User: The target is the phosphatase-like domain-containing protein of the beta-lactamase hydrolase-like group, from Cyanophyceae.

Target sequence: MFKTITDTLAIGSNEDVQSLENLAATGYKTVIDLCPAAEGTQLDQETVKGVGLAYLSVPVSMQTLNDETFNAFKTALQTAEKPVYTRCASGLRAGVFTLLNLGQKEGWTKAEYLQQREALEIPQKPNCPLATFAESYFQ

Starting minibinder: GLRDEFERILRESPNDPPMKLAQKFYRAVLRNVEEGNLPKKTKDQIVALVHAALVHFGREEAAKVFAFDYGVDPEEAKKYNIENV

Reply: Every structure here, and every gain, loss or lack of change, is computed rather than measured.

User: What does M19K do in the binder's second helix?

Reply: It is predicted to be very harmful. M19 packs against target E39, T41 and A89 and shares a backbone hydrogen bond with E39. With lysine, no reliable complex emerges, perhaps because a charged tip suits this spot less well than methionine's nonpolar one.

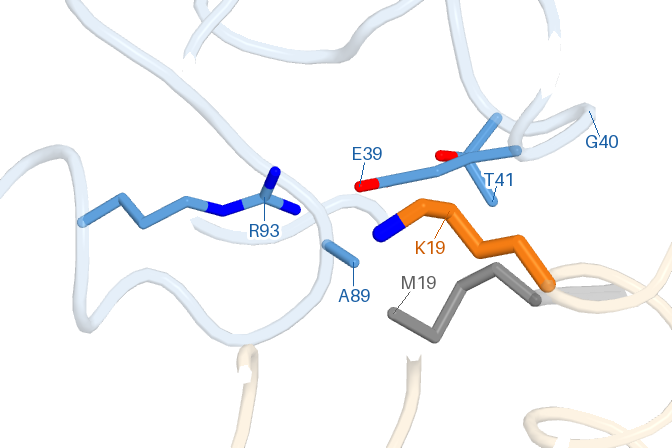
M19K laid onto the earlier pose near target E39, T41 and A89, with the old side chain gray, the new one orange and target residues blue. These views use one predicted model apiece and draw its polar contacts as dashes; some don't hold up in repeat predictions, and the text doesn't count them.

User: And P18R, one residue earlier?

Reply: Predicted affinity is much lower. Both proline and arginine only graze target A38 and E39. Elsewhere, binder Q23 and Y70 lose hydrogen bonds to target A89 and K125, so proline may matter by shaping this end of the helix.

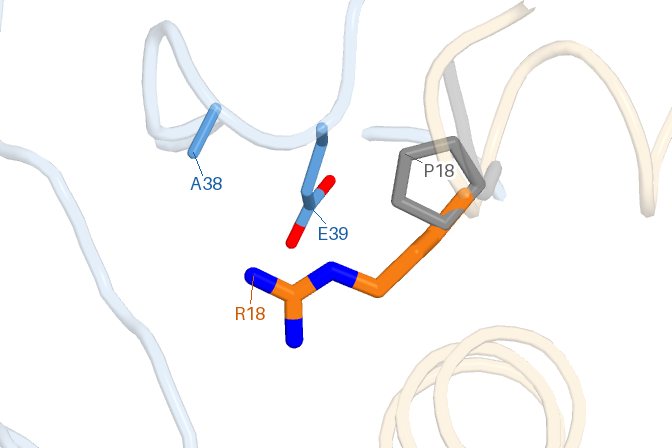
P18R beside target A38 and E39.

User: How does M19S fare?

Reply: It is predicted to bind far worse. Serine hardly reaches target E39, and the backbone bond and the packing on T41 and A89 disappear. Binder Q23 also loses its hydrogen bonds to target N14 and A89. Serine seems too short to fill methionine's place.

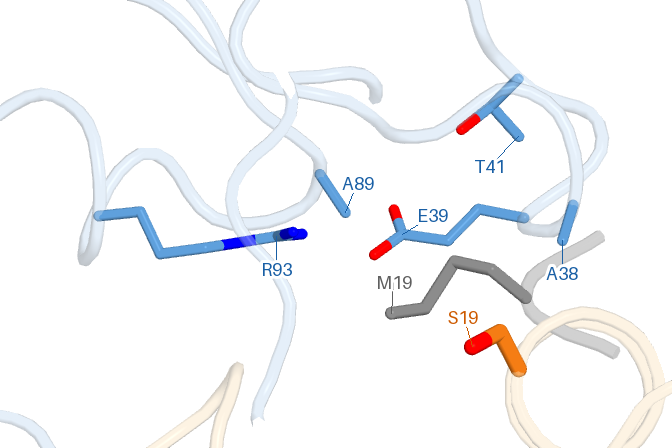
M19S with target E39, T41 and A89.

User: What about the longer M19Q?

Reply: This is predicted to destabilize the complex. Glutamine packs on target A38 and E39 but gives up T41, A89 and the backbone bond, while binder D69 ends up near the like-charged target E39. Similar length apparently cannot replace methionine's nonpolar character.

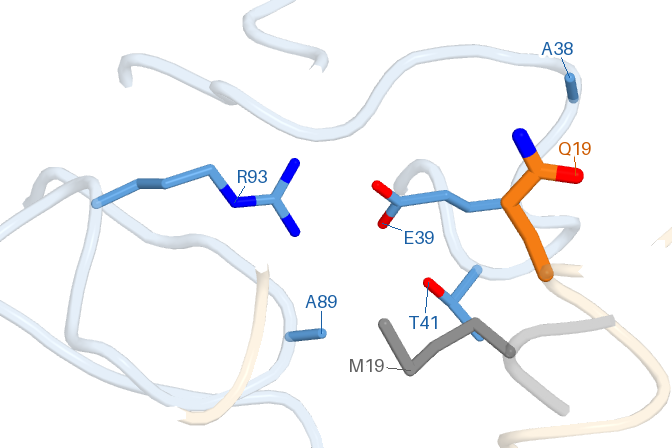
M19Q among target A38, E39, T41 and A89.

User: And M19N?

Reply: The variant is predicted to bind much worse. Of methionine's contacts, asparagine retains only the packing on target E39. Together, these substitutions suggest that position 19 needs both reach and hydrophobicity.

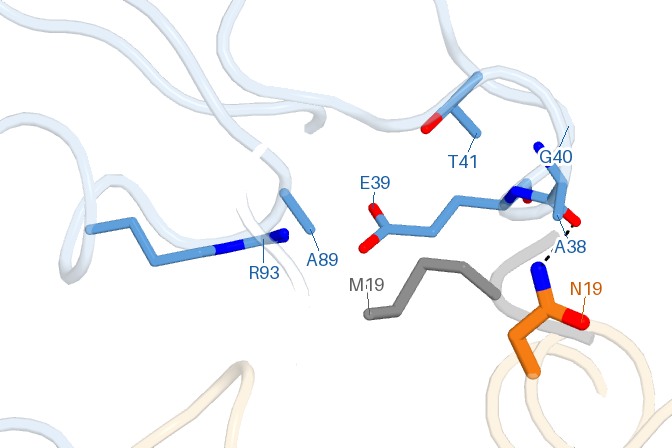
M19N near target E39, T41 and A89.

User: What happens with R27E, further along that helix?

Reply: The charge reversal is predicted to be harmless, with no clear gain. The salt bridge to target E15 goes, and glutamate finds no lasting partner, so that bridge appears dispensable. The starting sequence remains the best design so far.

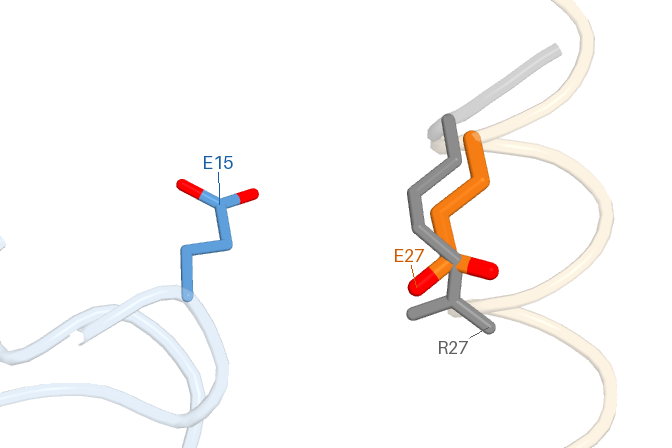
R27E and target E15.

User: What does D69S do in the fourth helix?

Reply: It is predicted to be helpful. Aspartate hydrogen-bonds to target S90 and forms a salt bridge with R93. Serine gives up the bridge but hydrogen-bonds to both residues, and binder Q23 and V65 gain packing on target N14 and E39. A small, neutral hydroxyl may fit more comfortably here. This becomes the best design so far, and D69S is carried forward.

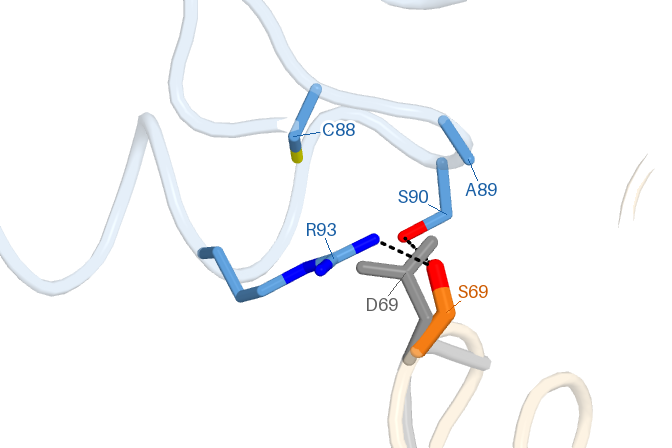
D69S beside target S90 and R93.

User: With that in place, what about F68W next door?

Reply: Predicted affinity falls. Binder F68 lies against target V60, S61, M62, L65, R93 and P129, a largely nonpolar pocket. Tryptophan touches the same residues, but binder S69 loses a hydrogen bond to target S90, suggesting that the larger ring disturbs its neighbor.

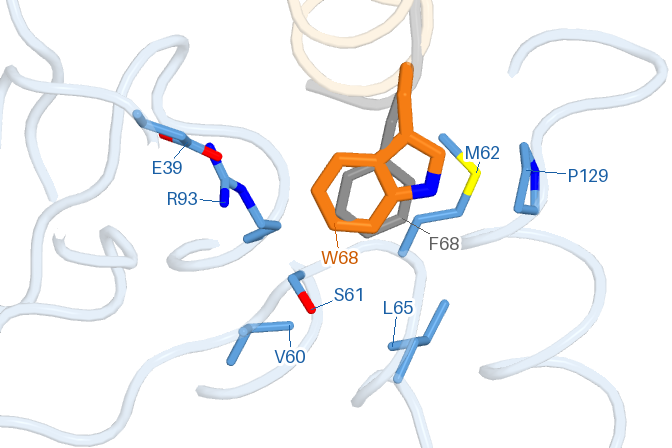
F68W among target V60, S61, M62, L65, R93 and P129.

User: How about F68M?

Reply: It is predicted to be severely harmful. No dependable bound arrangement is found, so there are no new contacts to compare. A flexible chain presumably cannot fill the pocket as a flat, rigid ring does.

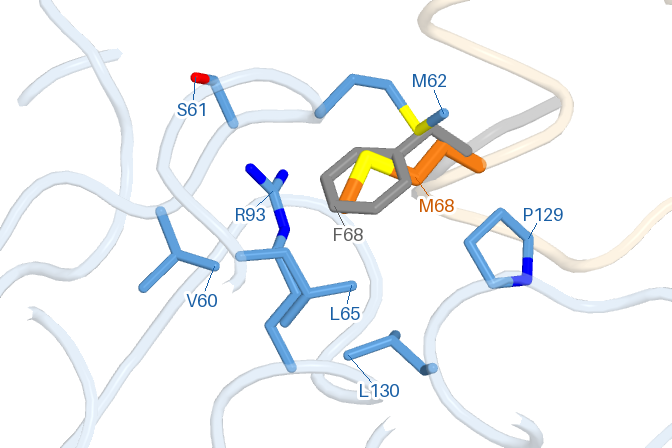
F68M with target M62, L65, R93 and P129.

User: What comes of G71Y, in the loop after that helix?

Reply: The variant is predicted to bind far worse. Glycine's backbone hydrogen-bonds to target K125, whereas with tyrosine the binder cannot be placed with confidence. The bulky ring may be hard to accommodate here.

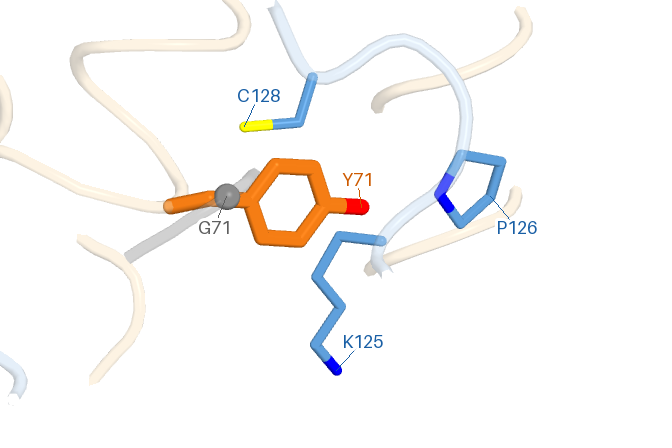
G71Y near target K125, P126 and C128.

User: Back in the second helix, what about Y26N?

Reply: Predicted affinity is essentially unchanged. Tyrosine only brushes target E15, and asparagine makes no persistent contact, so little seems to be lost. The substitution is not kept.

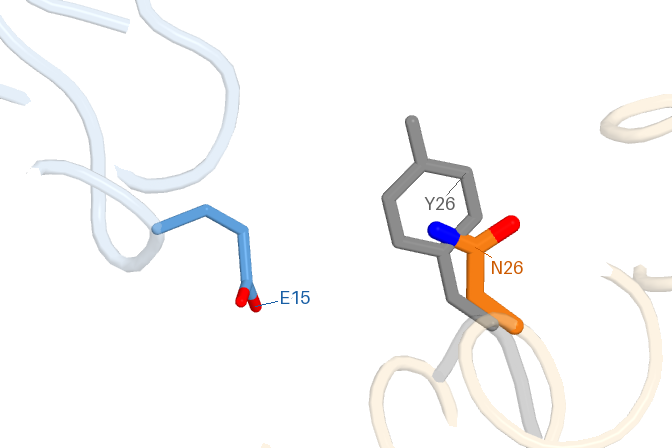
Y26N and target E15.

User: And P18A?

Reply: It is predicted to destabilize the complex greatly. Alanine still skims target E39, while binder S69 loses a hydrogen bond to target S90. Local contacts explain little, but harm from both a small and a large replacement points to proline's backbone rigidity.

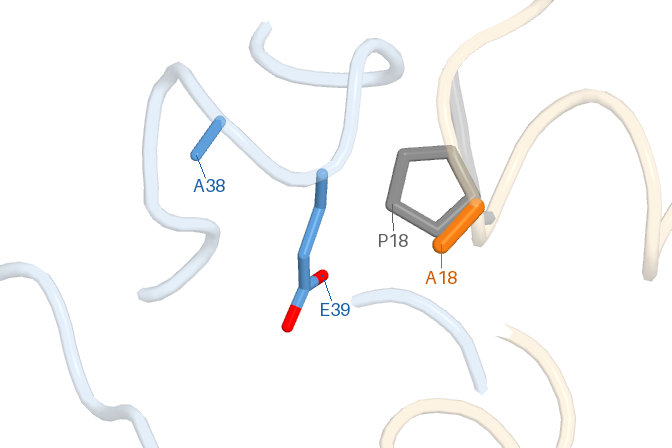
P18A beside target A38 and E39.

User: What does E61D do in the binder's fourth helix?

Reply: This variant is predicted to bind worse. Neither residue contacts the target consistently, so the interface offers no explanation. Aspartate's weaker preference for helices is one possibility.

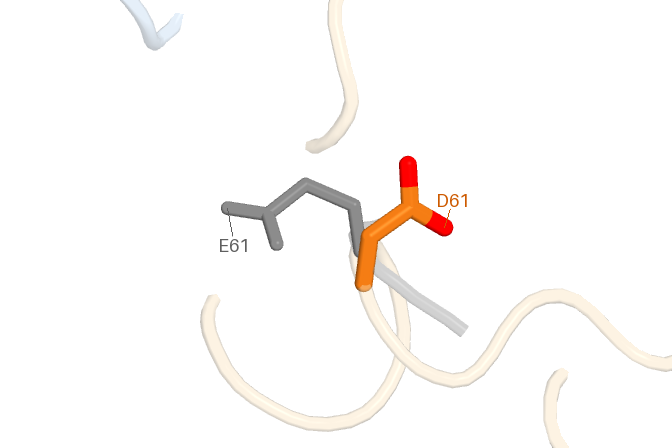
E61D, with no target residue close enough to draw.

User: How does F68Y compare?

Reply: Predicted affinity drops sharply. Tyrosine gains a hydrogen bond to the backbone of target S61 and packs on L130, but leaves V60 and L65. Binder S69 loses a bond to target S90, and binder Y70 and G71 both lose theirs to K125. The added hydroxyl probably shifts the ring and the segment after it.

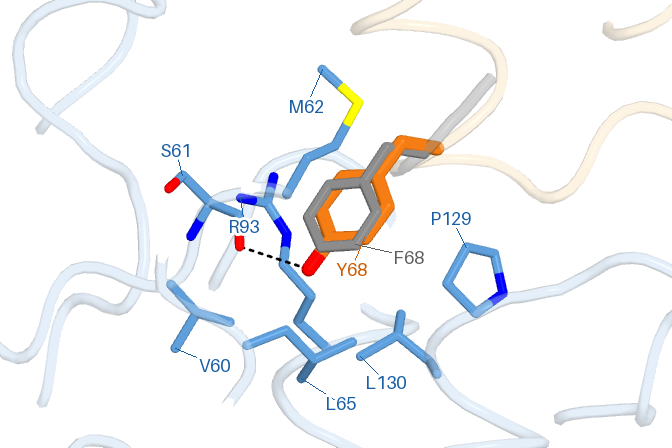
F68Y among target V60, S61, M62, L65 and L130.

User: And F68L?

Reply: It is predicted to be very harmful, and no credible complex is modelled. Leucine is nonpolar but smaller and branched, which suggests that the pocket selects for phenylalanine's shape as well as its hydrophobicity.

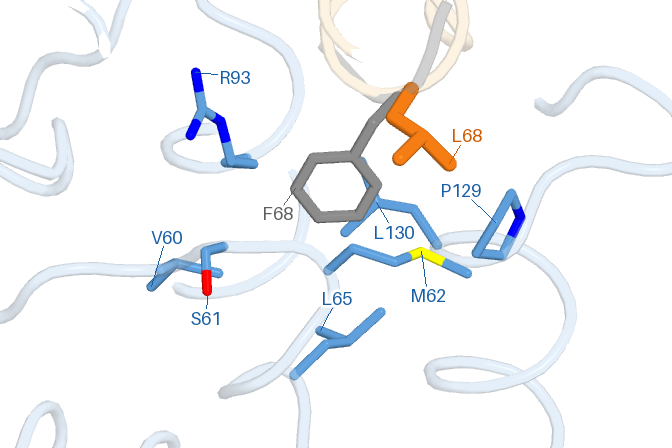
F68L laid onto the earlier pose near target M62, L65, R93 and P129.

User: What about Y70H, at the end of that helix?

Reply: Predicted affinity is lower. Tyrosine packs on target S90 and bonds to K125 through its backbone, whereas histidine makes only glancing contact with S90 and L92. Binder S69 and G71 each lose a hydrogen bond too, so the larger ring may steady this stretch.

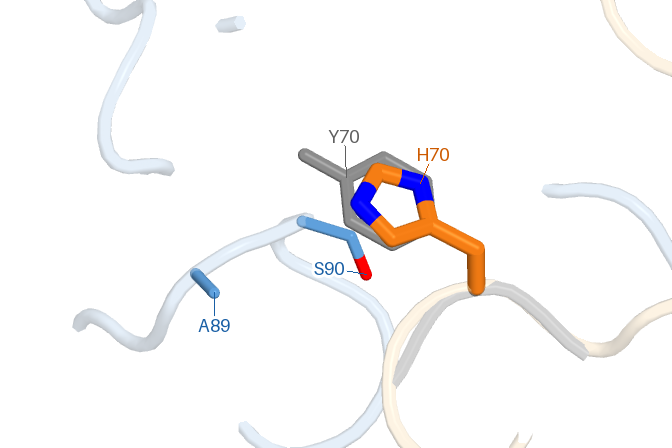
Y70H beside target A89 and S90.

User: What happens with S69E?

Reply: It is predicted to bind much worse. Glutamate forms a salt bridge with target R93, hydrogen-bonds to S90 and packs on A89. However, the packing of binder Q23 on target N14 and binder V65 on target E39 disappears. Since serine outperforms both acids, small size or neutrality appears to matter more than pairing charges.

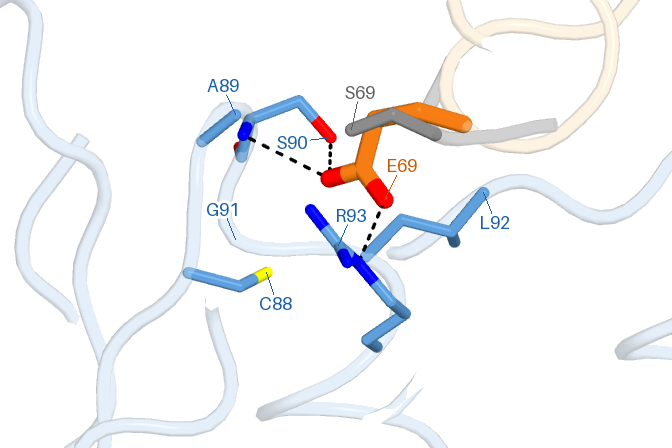
S69E with target A89, S90 and R93.

User: And G71E?

Reply: This substitution is predicted to stabilize the complex. The backbone bonds from binder positions 70 and 71 to target K125 go, but glutamate packs on target L92, K125, C128 and L130. Its flexible chain seems to fit where tyrosine's ring does not. The nearby positive K125 may also suit it, although no salt bridge is seen. G71E joins D69S in the best design so far.

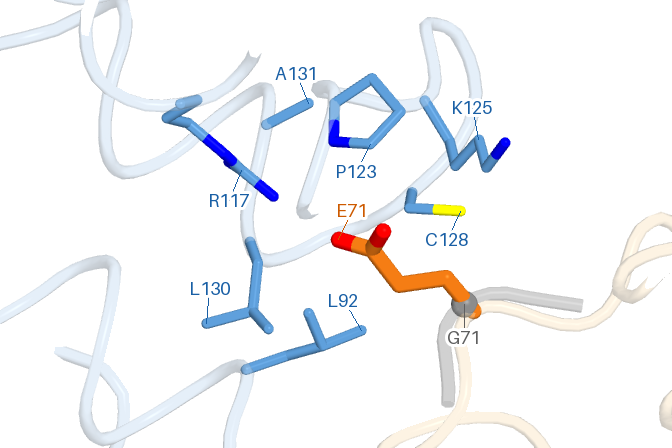
G71E among target L92, K125, C128 and L130.

User: On that design, what does Y26W do?

Reply: It is predicted to be highly harmful. Binder Y26 now packs on target E15, and tryptophan leaves no trustworthy binding pose. As asparagine is tolerated in the earlier design, excess bulk is a plausible cause.

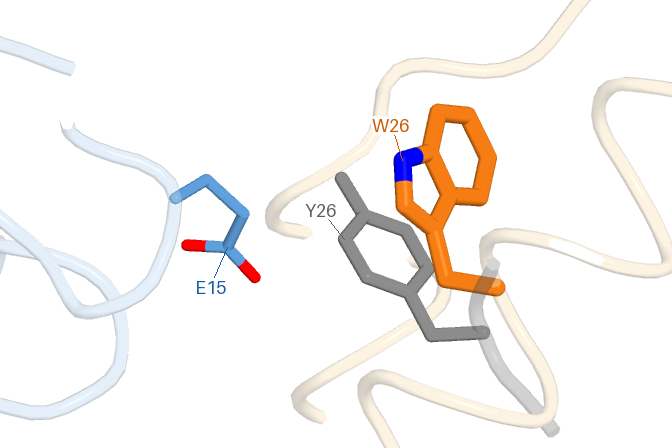
Y26W laid onto the earlier pose near target E15.

User: Which design is best overall?

Reply: The one with D69S+G71E. It is predicted to bind far better than the starting design, and its interface is modelled with confidence.

Final sequence: GLRDEFERILRESPNDPPMKLAQKFYRAVLRNVEEGNLPKKTKDQIVALVHAALVHFGREEAAKVFAFSYEVDPEEAKKYNIENV

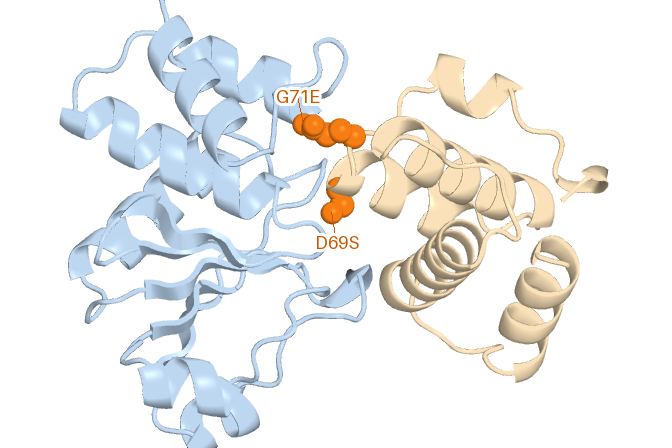
The whole final complex, with the target pale blue, the binder pale orange and the side chains at positions 69 and 71 as orange spheres.

User: What does this target want from a binder?

Reply: The predictions favor two nonpolar anchors on the binder: methionine at 19, against target E39, T41 and A89, and phenylalanine at 68, against target S61, M62, L65, R93 and P129. They also favor proline at 18, a small hydroxyl at 69 for target S90 and R93, tyrosine at 70 against target S90 and E15, and a flexible glutamate at 71 along target L92, K125, C128 and L130. Binder Q23 hydrogen-bonds to target N14 and E15, and binder D44 pairs with target K125, though neither is tested by substitution.

Binder position 27 tolerates charge reversal, and 26 accepts a smaller residue. The predictions argue against polar or charged side chains at 19, replacing P18 or F68, acids at 69, histidine at 70, aspartate at 61, tryptophan at 26 and tyrosine at 71. At this site, they appear to reward a close fit more than extra salt bridges.